Editing a minibinder against a HypC/HybG/HupF family chaperone

The target was a hydrogenase formation chaperone of the HypC/HybG/HupF family.

Target sequence: MCLGLPMTIVETDGISALCVYRGEQRPVSVLLLSNPPVGAKVLVYIDTAIRLLDEDEARLIANAIEGLSAALDGEDCDRFFADLIDREPQLPEHLRSD

Starting binder sequence: SPREREIRRIDAELRDAVSRIAPRVSGEAARQLQRLLDILLRLNYQEPDDPRIRFLAEQLQAIANQ

Modelled complex:
């Protein structure tokens, strides 16, 4: 499993951080980042934060992860992309382009 | 244009990854991956700068290469 997670720093000493995603907390190395502040969104692979995310980027990536995870589990992924699907009058493609 | 080439490159990358993953998962997961592909292809066309496009293209390729 190699999915990156958009986690939030809740505590840090600048080398290590306690990060949370969807209520699950775990220790994460932030050594690759320059003193990320508490509250920062970070993209985490396994146990390492590889870059900072802004708030909008973090939200969109979290939705994408949930959609990918749902699809891989055989579950409906549509709700994680409601911002596109619910704009049906603005979609240029119809079902036969599928 | 460079923009159009990037859109086509991502389109091809998404299609390739899903085609290689689908035989390795359950029939239900394959159907949902095809649905996800359809969504991502539309997103890539309409909003190619959306961060979800490059992110998911990379994740799907990583899964396909496992």

All structures and binding effects described here were predicted by computation, not measured in a laboratory.

The first variant combined Q32S, L33K and R52M, and it ranked far worse than the starting design, which remained the baseline. In the binder's second helix, Gln32 had hydrogen-bonded to the backbone of target Cys77, and Leu33 had rested on target Ala71 and Leu72. Arg52, in its third helix, had formed a salt bridge with target Asp83. The variant could not be placed reliably, and any of these changes might have been responsible.

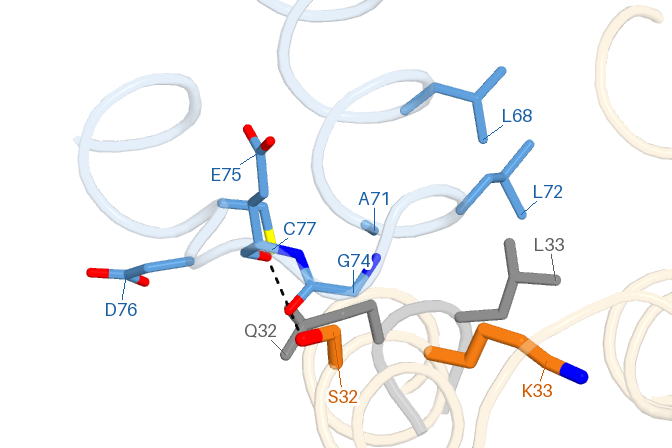
Q32S and L33K near target Ala71, Leu72 and Cys77, with old side chains in gray, new ones in orange and target residues in blue. Dashes in these pictures mark polar contacts in a single prediction; some don't hold up in repeat predictions, and the text doesn't count them.

Q59Y, in the third helix, left predicted binding about the same and was not kept. Binder Gln59 had touched target Leu3 and hydrogen-bonded to target Tyr45. Tyrosine kept the Leu3 contact and reached target Met1 and Leu68, but gave up the hydrogen bond, so the extra packing may simply have offset that loss.

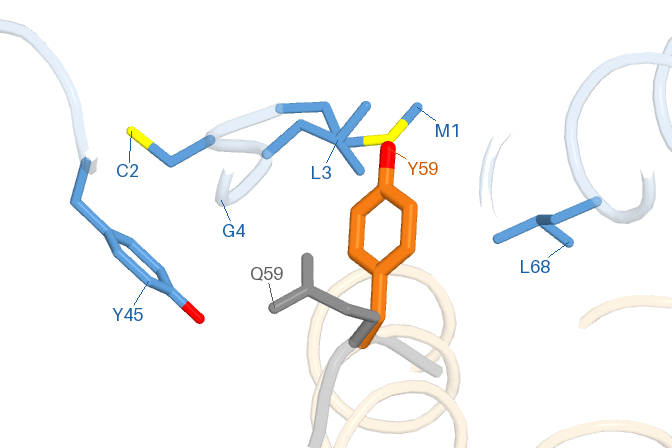
Q59Y with target Met1, Leu3, Tyr45 and Leu68.

With D38L, E47D and L56F together, the ranking hardly moved, and the baseline stood. Binder position 38 had no steady partner before or after, while the shorter aspartate at loop position 47 lost the salt bridge to target Arg87. In the third helix, Phe56 lay against target Ala64, Leu68 and Phe81 as leucine had, suggesting that this hydrophobic patch could accept a phenyl ring.

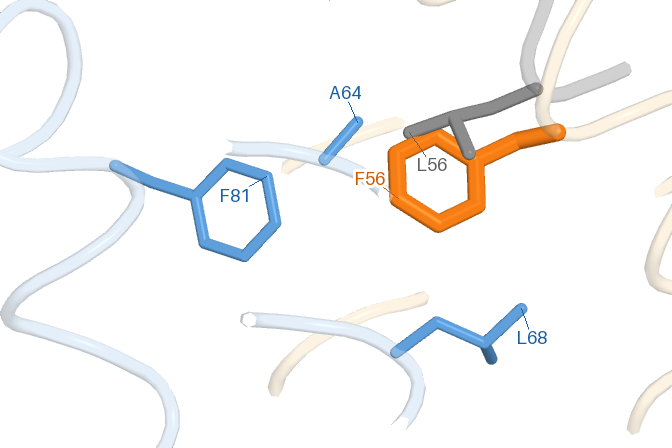
L56F beside target Ala64, Leu68 and Phe81.

A variant carrying R35M, E47R and D50Y was predicted to bind much more weakly and was dropped. In the baseline, binder Arg35 paired with target Asp78 and binder Glu47 with target Arg87, while binder Asp50 only grazed target Leu60. No dependable complex emerged for the variant. Removing one charge pair and making the other repulsive was a plausible cause, though the edits were not separated.

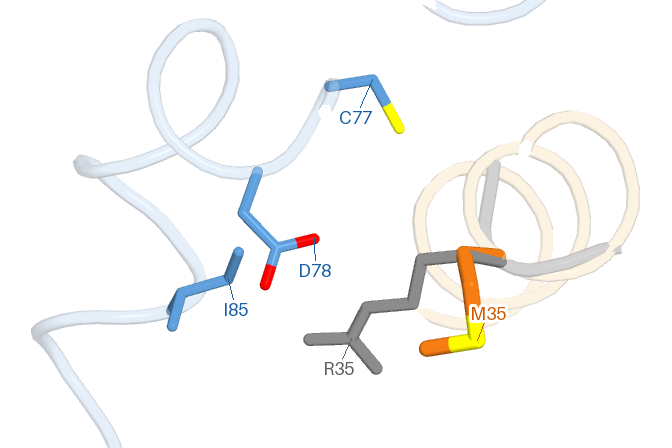
R35M, overlaid on the earlier pose, near target Cys77, Asp78 and Ile85.

L56W made the modelled interface deteriorate sharply, so leucine stayed. Tryptophan still met target Ala64 and Phe81 but exchanged target Leu68 for Leu84, and binder Arg52 came away from Ala64. New contacts elsewhere, including a salt bridge from binder Glu58 to target Arg51, did not compensate. Since phenylalanine had been tolerated, the larger indole ring probably exceeded the space available.

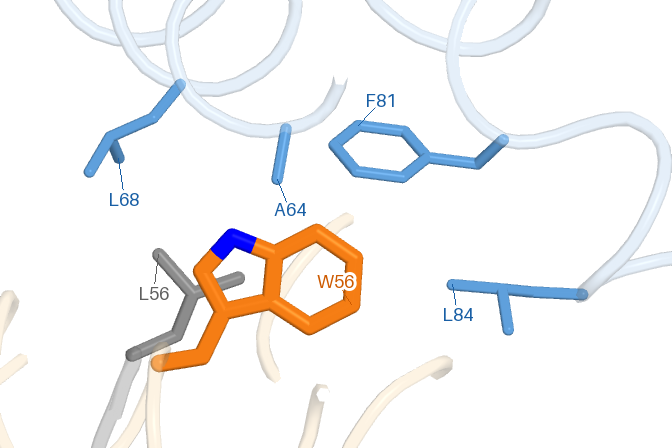
L56W among target Ala64, Leu68, Phe81 and Leu84.

L36Y, in the second helix, ranked worse and was set aside. Binder Leu36 had sat against target Leu68 and Phe81. Tyrosine kept both, added target Gly67 and Cys77, and hydrogen-bonded to the backbone of target Ala64. However, binder Leu56 lost target Leu68 and Phe81, and binder Gln59 lost target Leu3. The bigger side chain seemed to gain its contacts at its neighbours' expense.

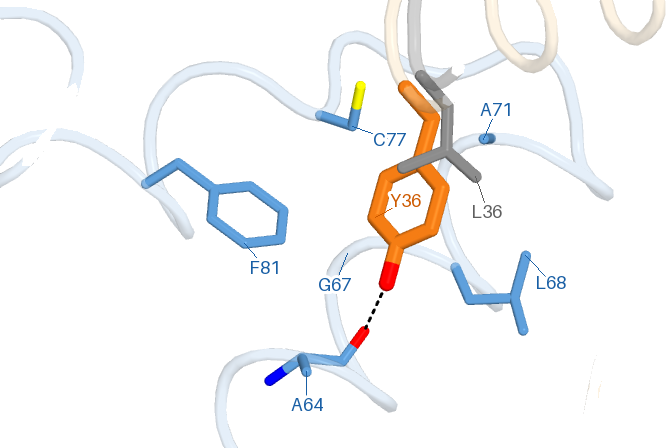
L36Y with target Ala64, Gly67, Leu68, Cys77 and Phe81.

At the same position, L36K was expected to hurt binding severely, and the baseline was retained. The prediction gave no trustworthy arrangement of the two proteins. A charged amine is costly to remove from water, which probably made lysine a poor substitute for leucine against the nonpolar target Leu68 and Phe81.

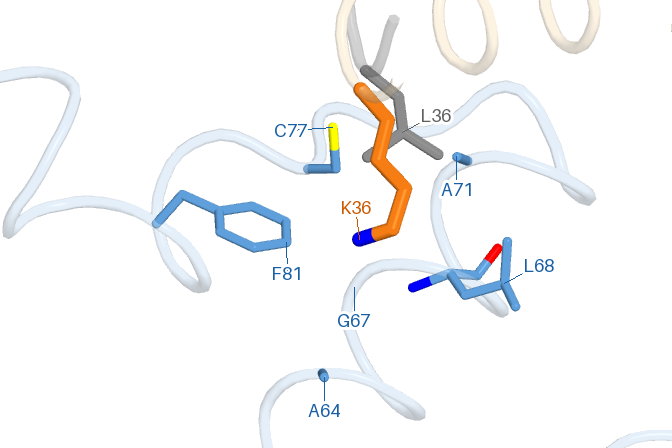
L36K near target Leu68, Ala71, Cys77 and Phe81.

The combination of D50L, P51Y and Q59I ranked far worse and was discarded. Binder Pro51 had opened the third helix against target Glu57 and Leu60, and isoleucine could not reproduce the side-chain hydrogen bond from binder Gln59 to target Tyr45. Aspartate followed by proline often stabilizes the start of a helix, so the binder's own shape may have suffered too. Without a reliable placement, the cause remained uncertain.

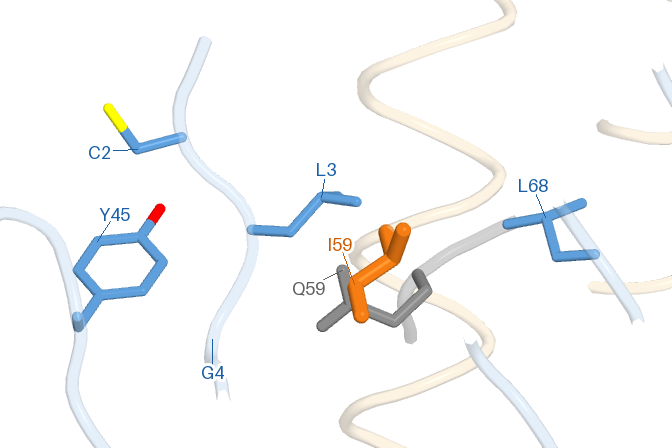
Q59I beside target Leu3, Tyr45 and Leu68.

Q32K, R42F and Q59Y together were predicted to make the binder bind more tightly, and this variant became the baseline. Binder Lys32 stayed against target Ala71, Gly74 and Glu75, trading the hydrogen bond to Cys77 for a salt bridge with Asp76 in that acidic loop. Further along the second helix, Phe42 leaned on target Arg87, whereas arginine had only brushed target Leu91. Binder Tyr59 met target Leu3 and Leu68. The whole binder also shifted, bringing its Leu36, Pro51 and Leu60 against target Cys77, Ile61 and Leu68, respectively. Q59Y alone had been neutral, so the gain presumably involved the other edits or the combination.

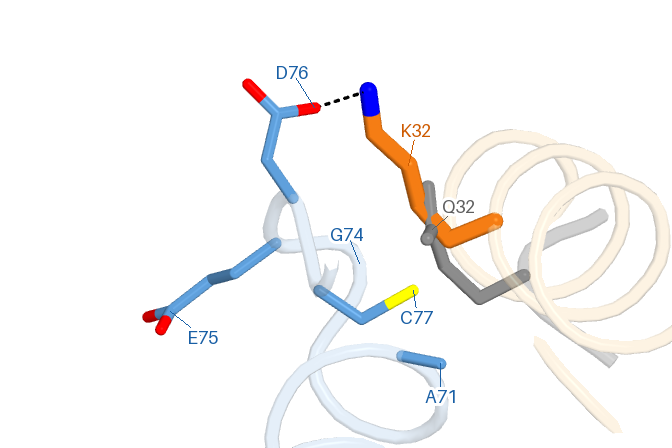
Q32K with target Ala71, Gly74, Glu75, Asp76 and Cys77.

Adding F42Y, E58R and N65D left the modelled interface about as good as before, and none was kept. Binder Tyr42 lay on target Leu91, Pro92 and Leu95 instead of Arg87. In the third helix, Arg58 hydrogen-bonded to target Tyr45, which glutamate had scarcely reached, and position 65 still had no steady contact. The new interactions brought no evident net benefit.

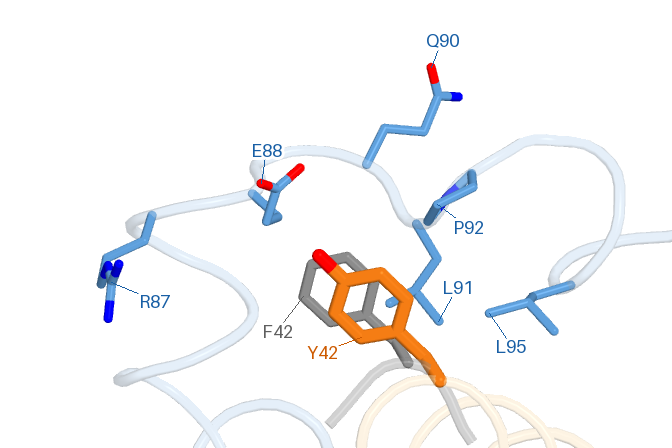
F42Y near target Arg87, Leu91, Pro92 and Leu95.

The variant with D11L, K32M and R52H was predicted to bind far more weakly and went no further. Binder Asp11, in the first helix, had no steady target contact, but binder Lys32 and Arg52 had formed salt bridges with target Asp76 and Asp83. Methionine is uncharged and histidine mostly so, making lost charge pairing a reasonable explanation, although the new complex was too uncertain to inspect.

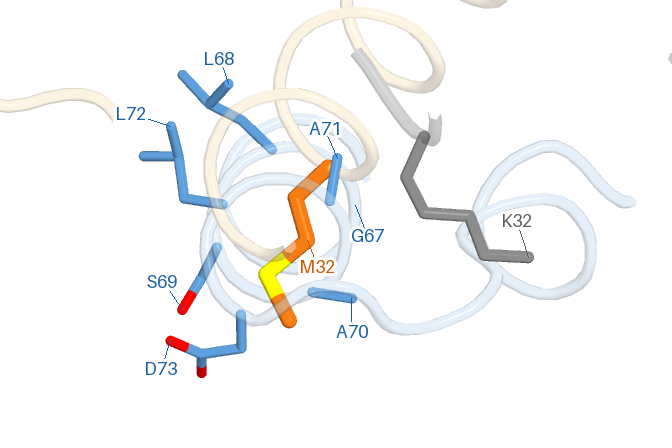
K32M, overlaid on the earlier pose, near target Leu68, Ala71 and Leu72.

L56K ranked far below the baseline and was rejected. Binder Leu56 had nestled against target Ala64, Leu68 and Phe81, and with lysine no convincing binding position was found. As at binder position 36, the likely problem was a charge facing a hydrophobic surface.

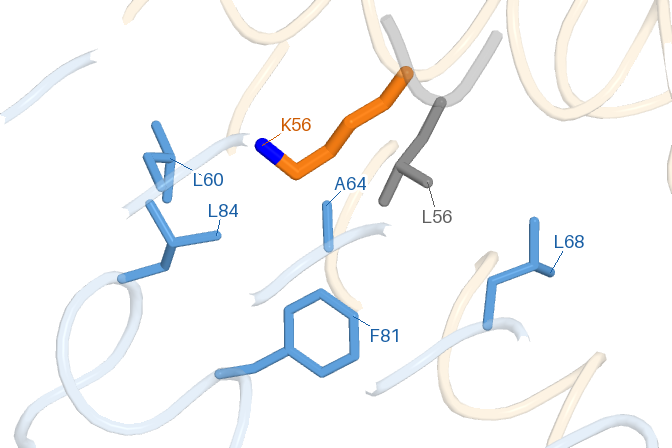
L56K among target Ala64, Leu68, Phe81 and Leu84.

D38N was expected neither to help nor to hurt, and aspartate stayed. This second-helix residue had skimmed target Pro89 and Leu91, and asparagine made a similarly faint contact with target Leu95. At the rim of the interface, its charge appeared to matter little.

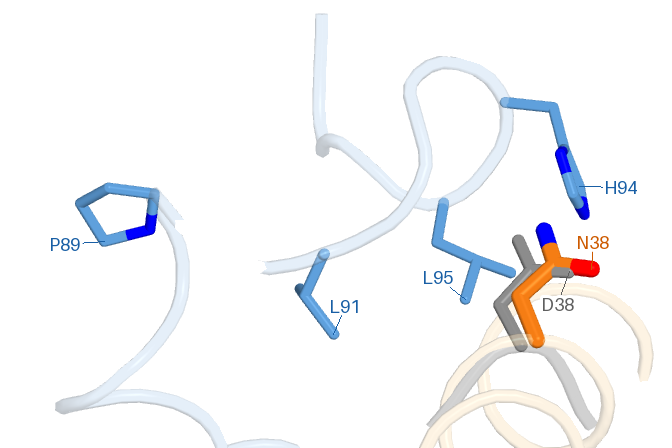
D38N beside target Pro89, Leu91 and Leu95.

E58Q made no appreciable difference to predicted binding and was not adopted. Binder Glu58 had just reached target Tyr45, and glutamine made only glancing contact with target Leu3 and Tyr45. There was apparently little interaction here to lose by removing the charge.

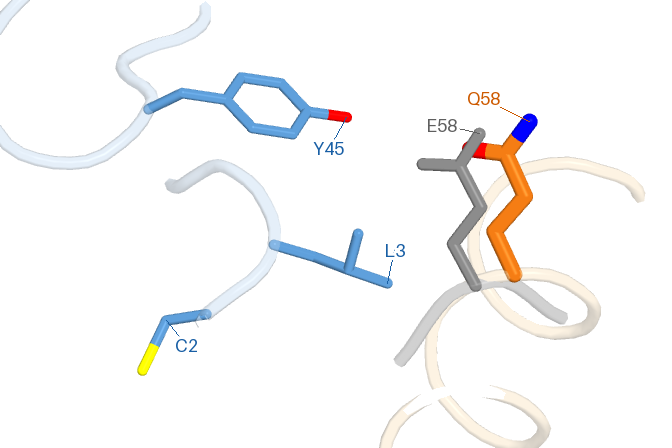
E58Q with target Cys2, Leu3 and Tyr45.

With F55I, the modelled interface improved greatly, and the edit joined the baseline. Binder Phe55, in the third helix, had lain against target Gly4, Ile61 and Ile65. Isoleucine kept Ile61 and reached Leu43 in a target strand. Around it, binder Arg52, Leu56 and Glu58 gained contacts with target Ile61, Ile65 and Tyr45, respectively. In exchange, binder Pro51 left target Glu57, and binder Leu56 and Leu60 left target Leu68. The smaller, branched side chain may have let the helix settle more snugly while keeping the contact hydrophobic.

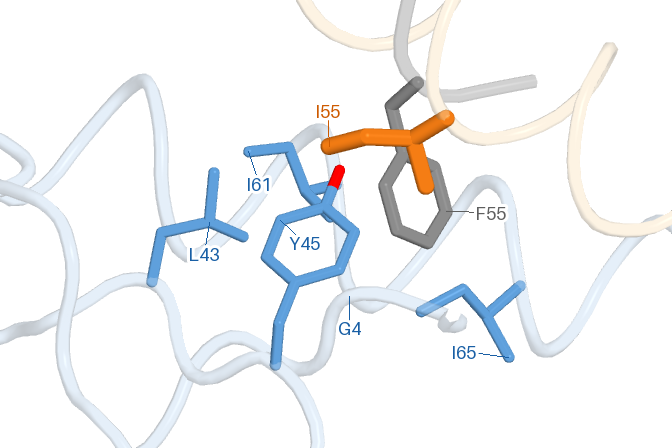
F55I among target Gly4, Leu43, Tyr45, Ile61 and Ile65.

L33A, R35V and L36V, all in the second helix, were together expected to hurt badly and were not carried forward. Binder Ala33 lost the contact that leucine had made with target Leu72. Binder Arg35 had paired with target Asp78 and hydrogen-bonded to the backbones of target His94 and Leu95, whereas valine merely brushed target Ala71. Binder Leu36 had met target Leu68, Ala71, Cys77 and Phe81, but valine hardly reached Leu68. The binder shifted as well, and the shortened side chains seemed unable to span the gap to the target.

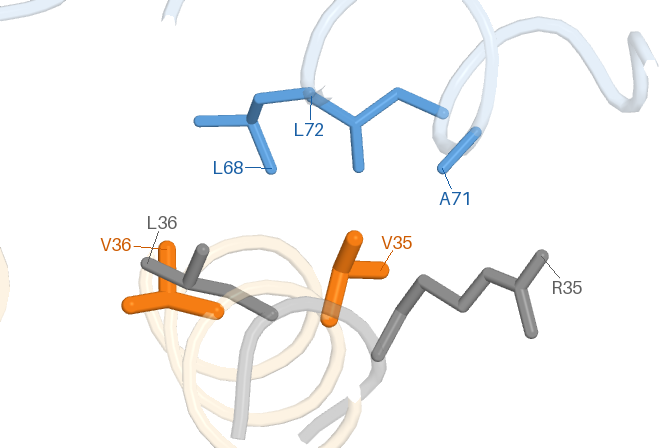
R35V and L36V near target Leu68, Ala71 and Leu72, with the old binder overlaid on the new pose.

A variant with E28K, F42K and Y59R ranked about level with the baseline, which stayed in place. Binder position 28 touched target Gly74 with either charge. Binder Phe42, by now resting on target Leu91, Pro92 and Leu95, gave way to a lysine with no steady partner. Like tyrosine, binder Arg59 lay along target Leu3, Ile65 and Leu68 and hydrogen-bonded to the backbone of target Gly4. Repacking around binder Ile55 and Leu56 may have offset the loss at position 42, or that contact may have contributed little.

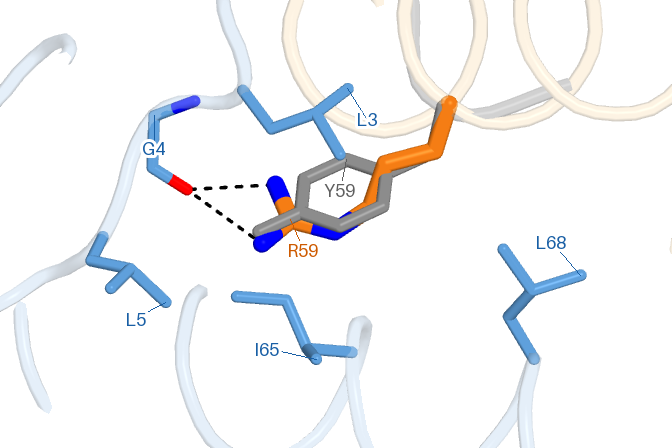
Y59R with target Leu3, Gly4, Ile65 and Leu68.

The best design overall carried Q32K, R42F, F55I and Q59Y. It ranked far better than the starting design, and its interface was predicted with confidence.

Final binder sequence: SPREREIRRIDAELRDAVSRIAPRVSGEAARKLQRLLDILLFLNYQEPDDPRIRILAEYLQAIANQ

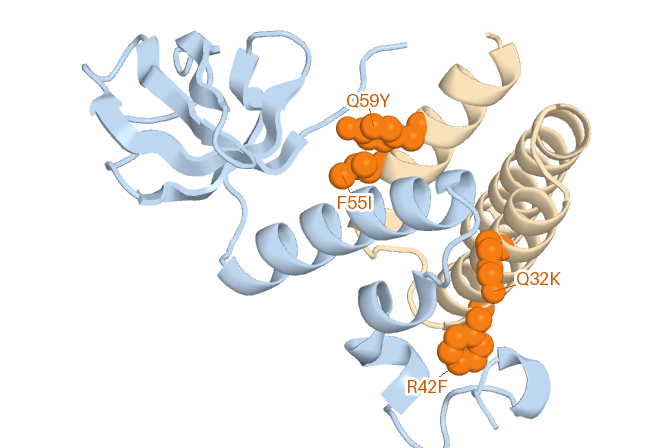
The whole final complex, with the target in pale blue, the binder in pale orange and the side chains changed from the start as orange spheres.

The predictions favored a binder whose second and third helices laid medium-sized hydrophobic side chains along target Ile61, Ala64, Ile65, Leu68, Leu72 and Phe81. Isoleucine at binder position 55 gave the clearest gain from a single edit, and leucine suited positions 36 and 56. Lysine at either of those two sites, tyrosine at 36 and tryptophan at 56 were choices to avoid, although phenylalanine at 56 appeared acceptable. Binder Leu33 also seemed worth preserving, but it was never edited alone.

Around that core, the predictions favored positive binder residues facing the target's acidic ones: Arg35 with target Asp78, Arg52 with target Asp83, and Lys32 near target Glu75 and Asp76. This evidence was less direct, because those positions changed only in combinations. Binder position 59 accepted tyrosine or arginine, both able to pack and hydrogen-bond, while positions 28, 38, 42 and 58 tolerated some variation. Overall, predicted binding was best served by a closely fitting, uncharged core with its flanking salt bridges intact, and extra contacts were no guarantee of a better design.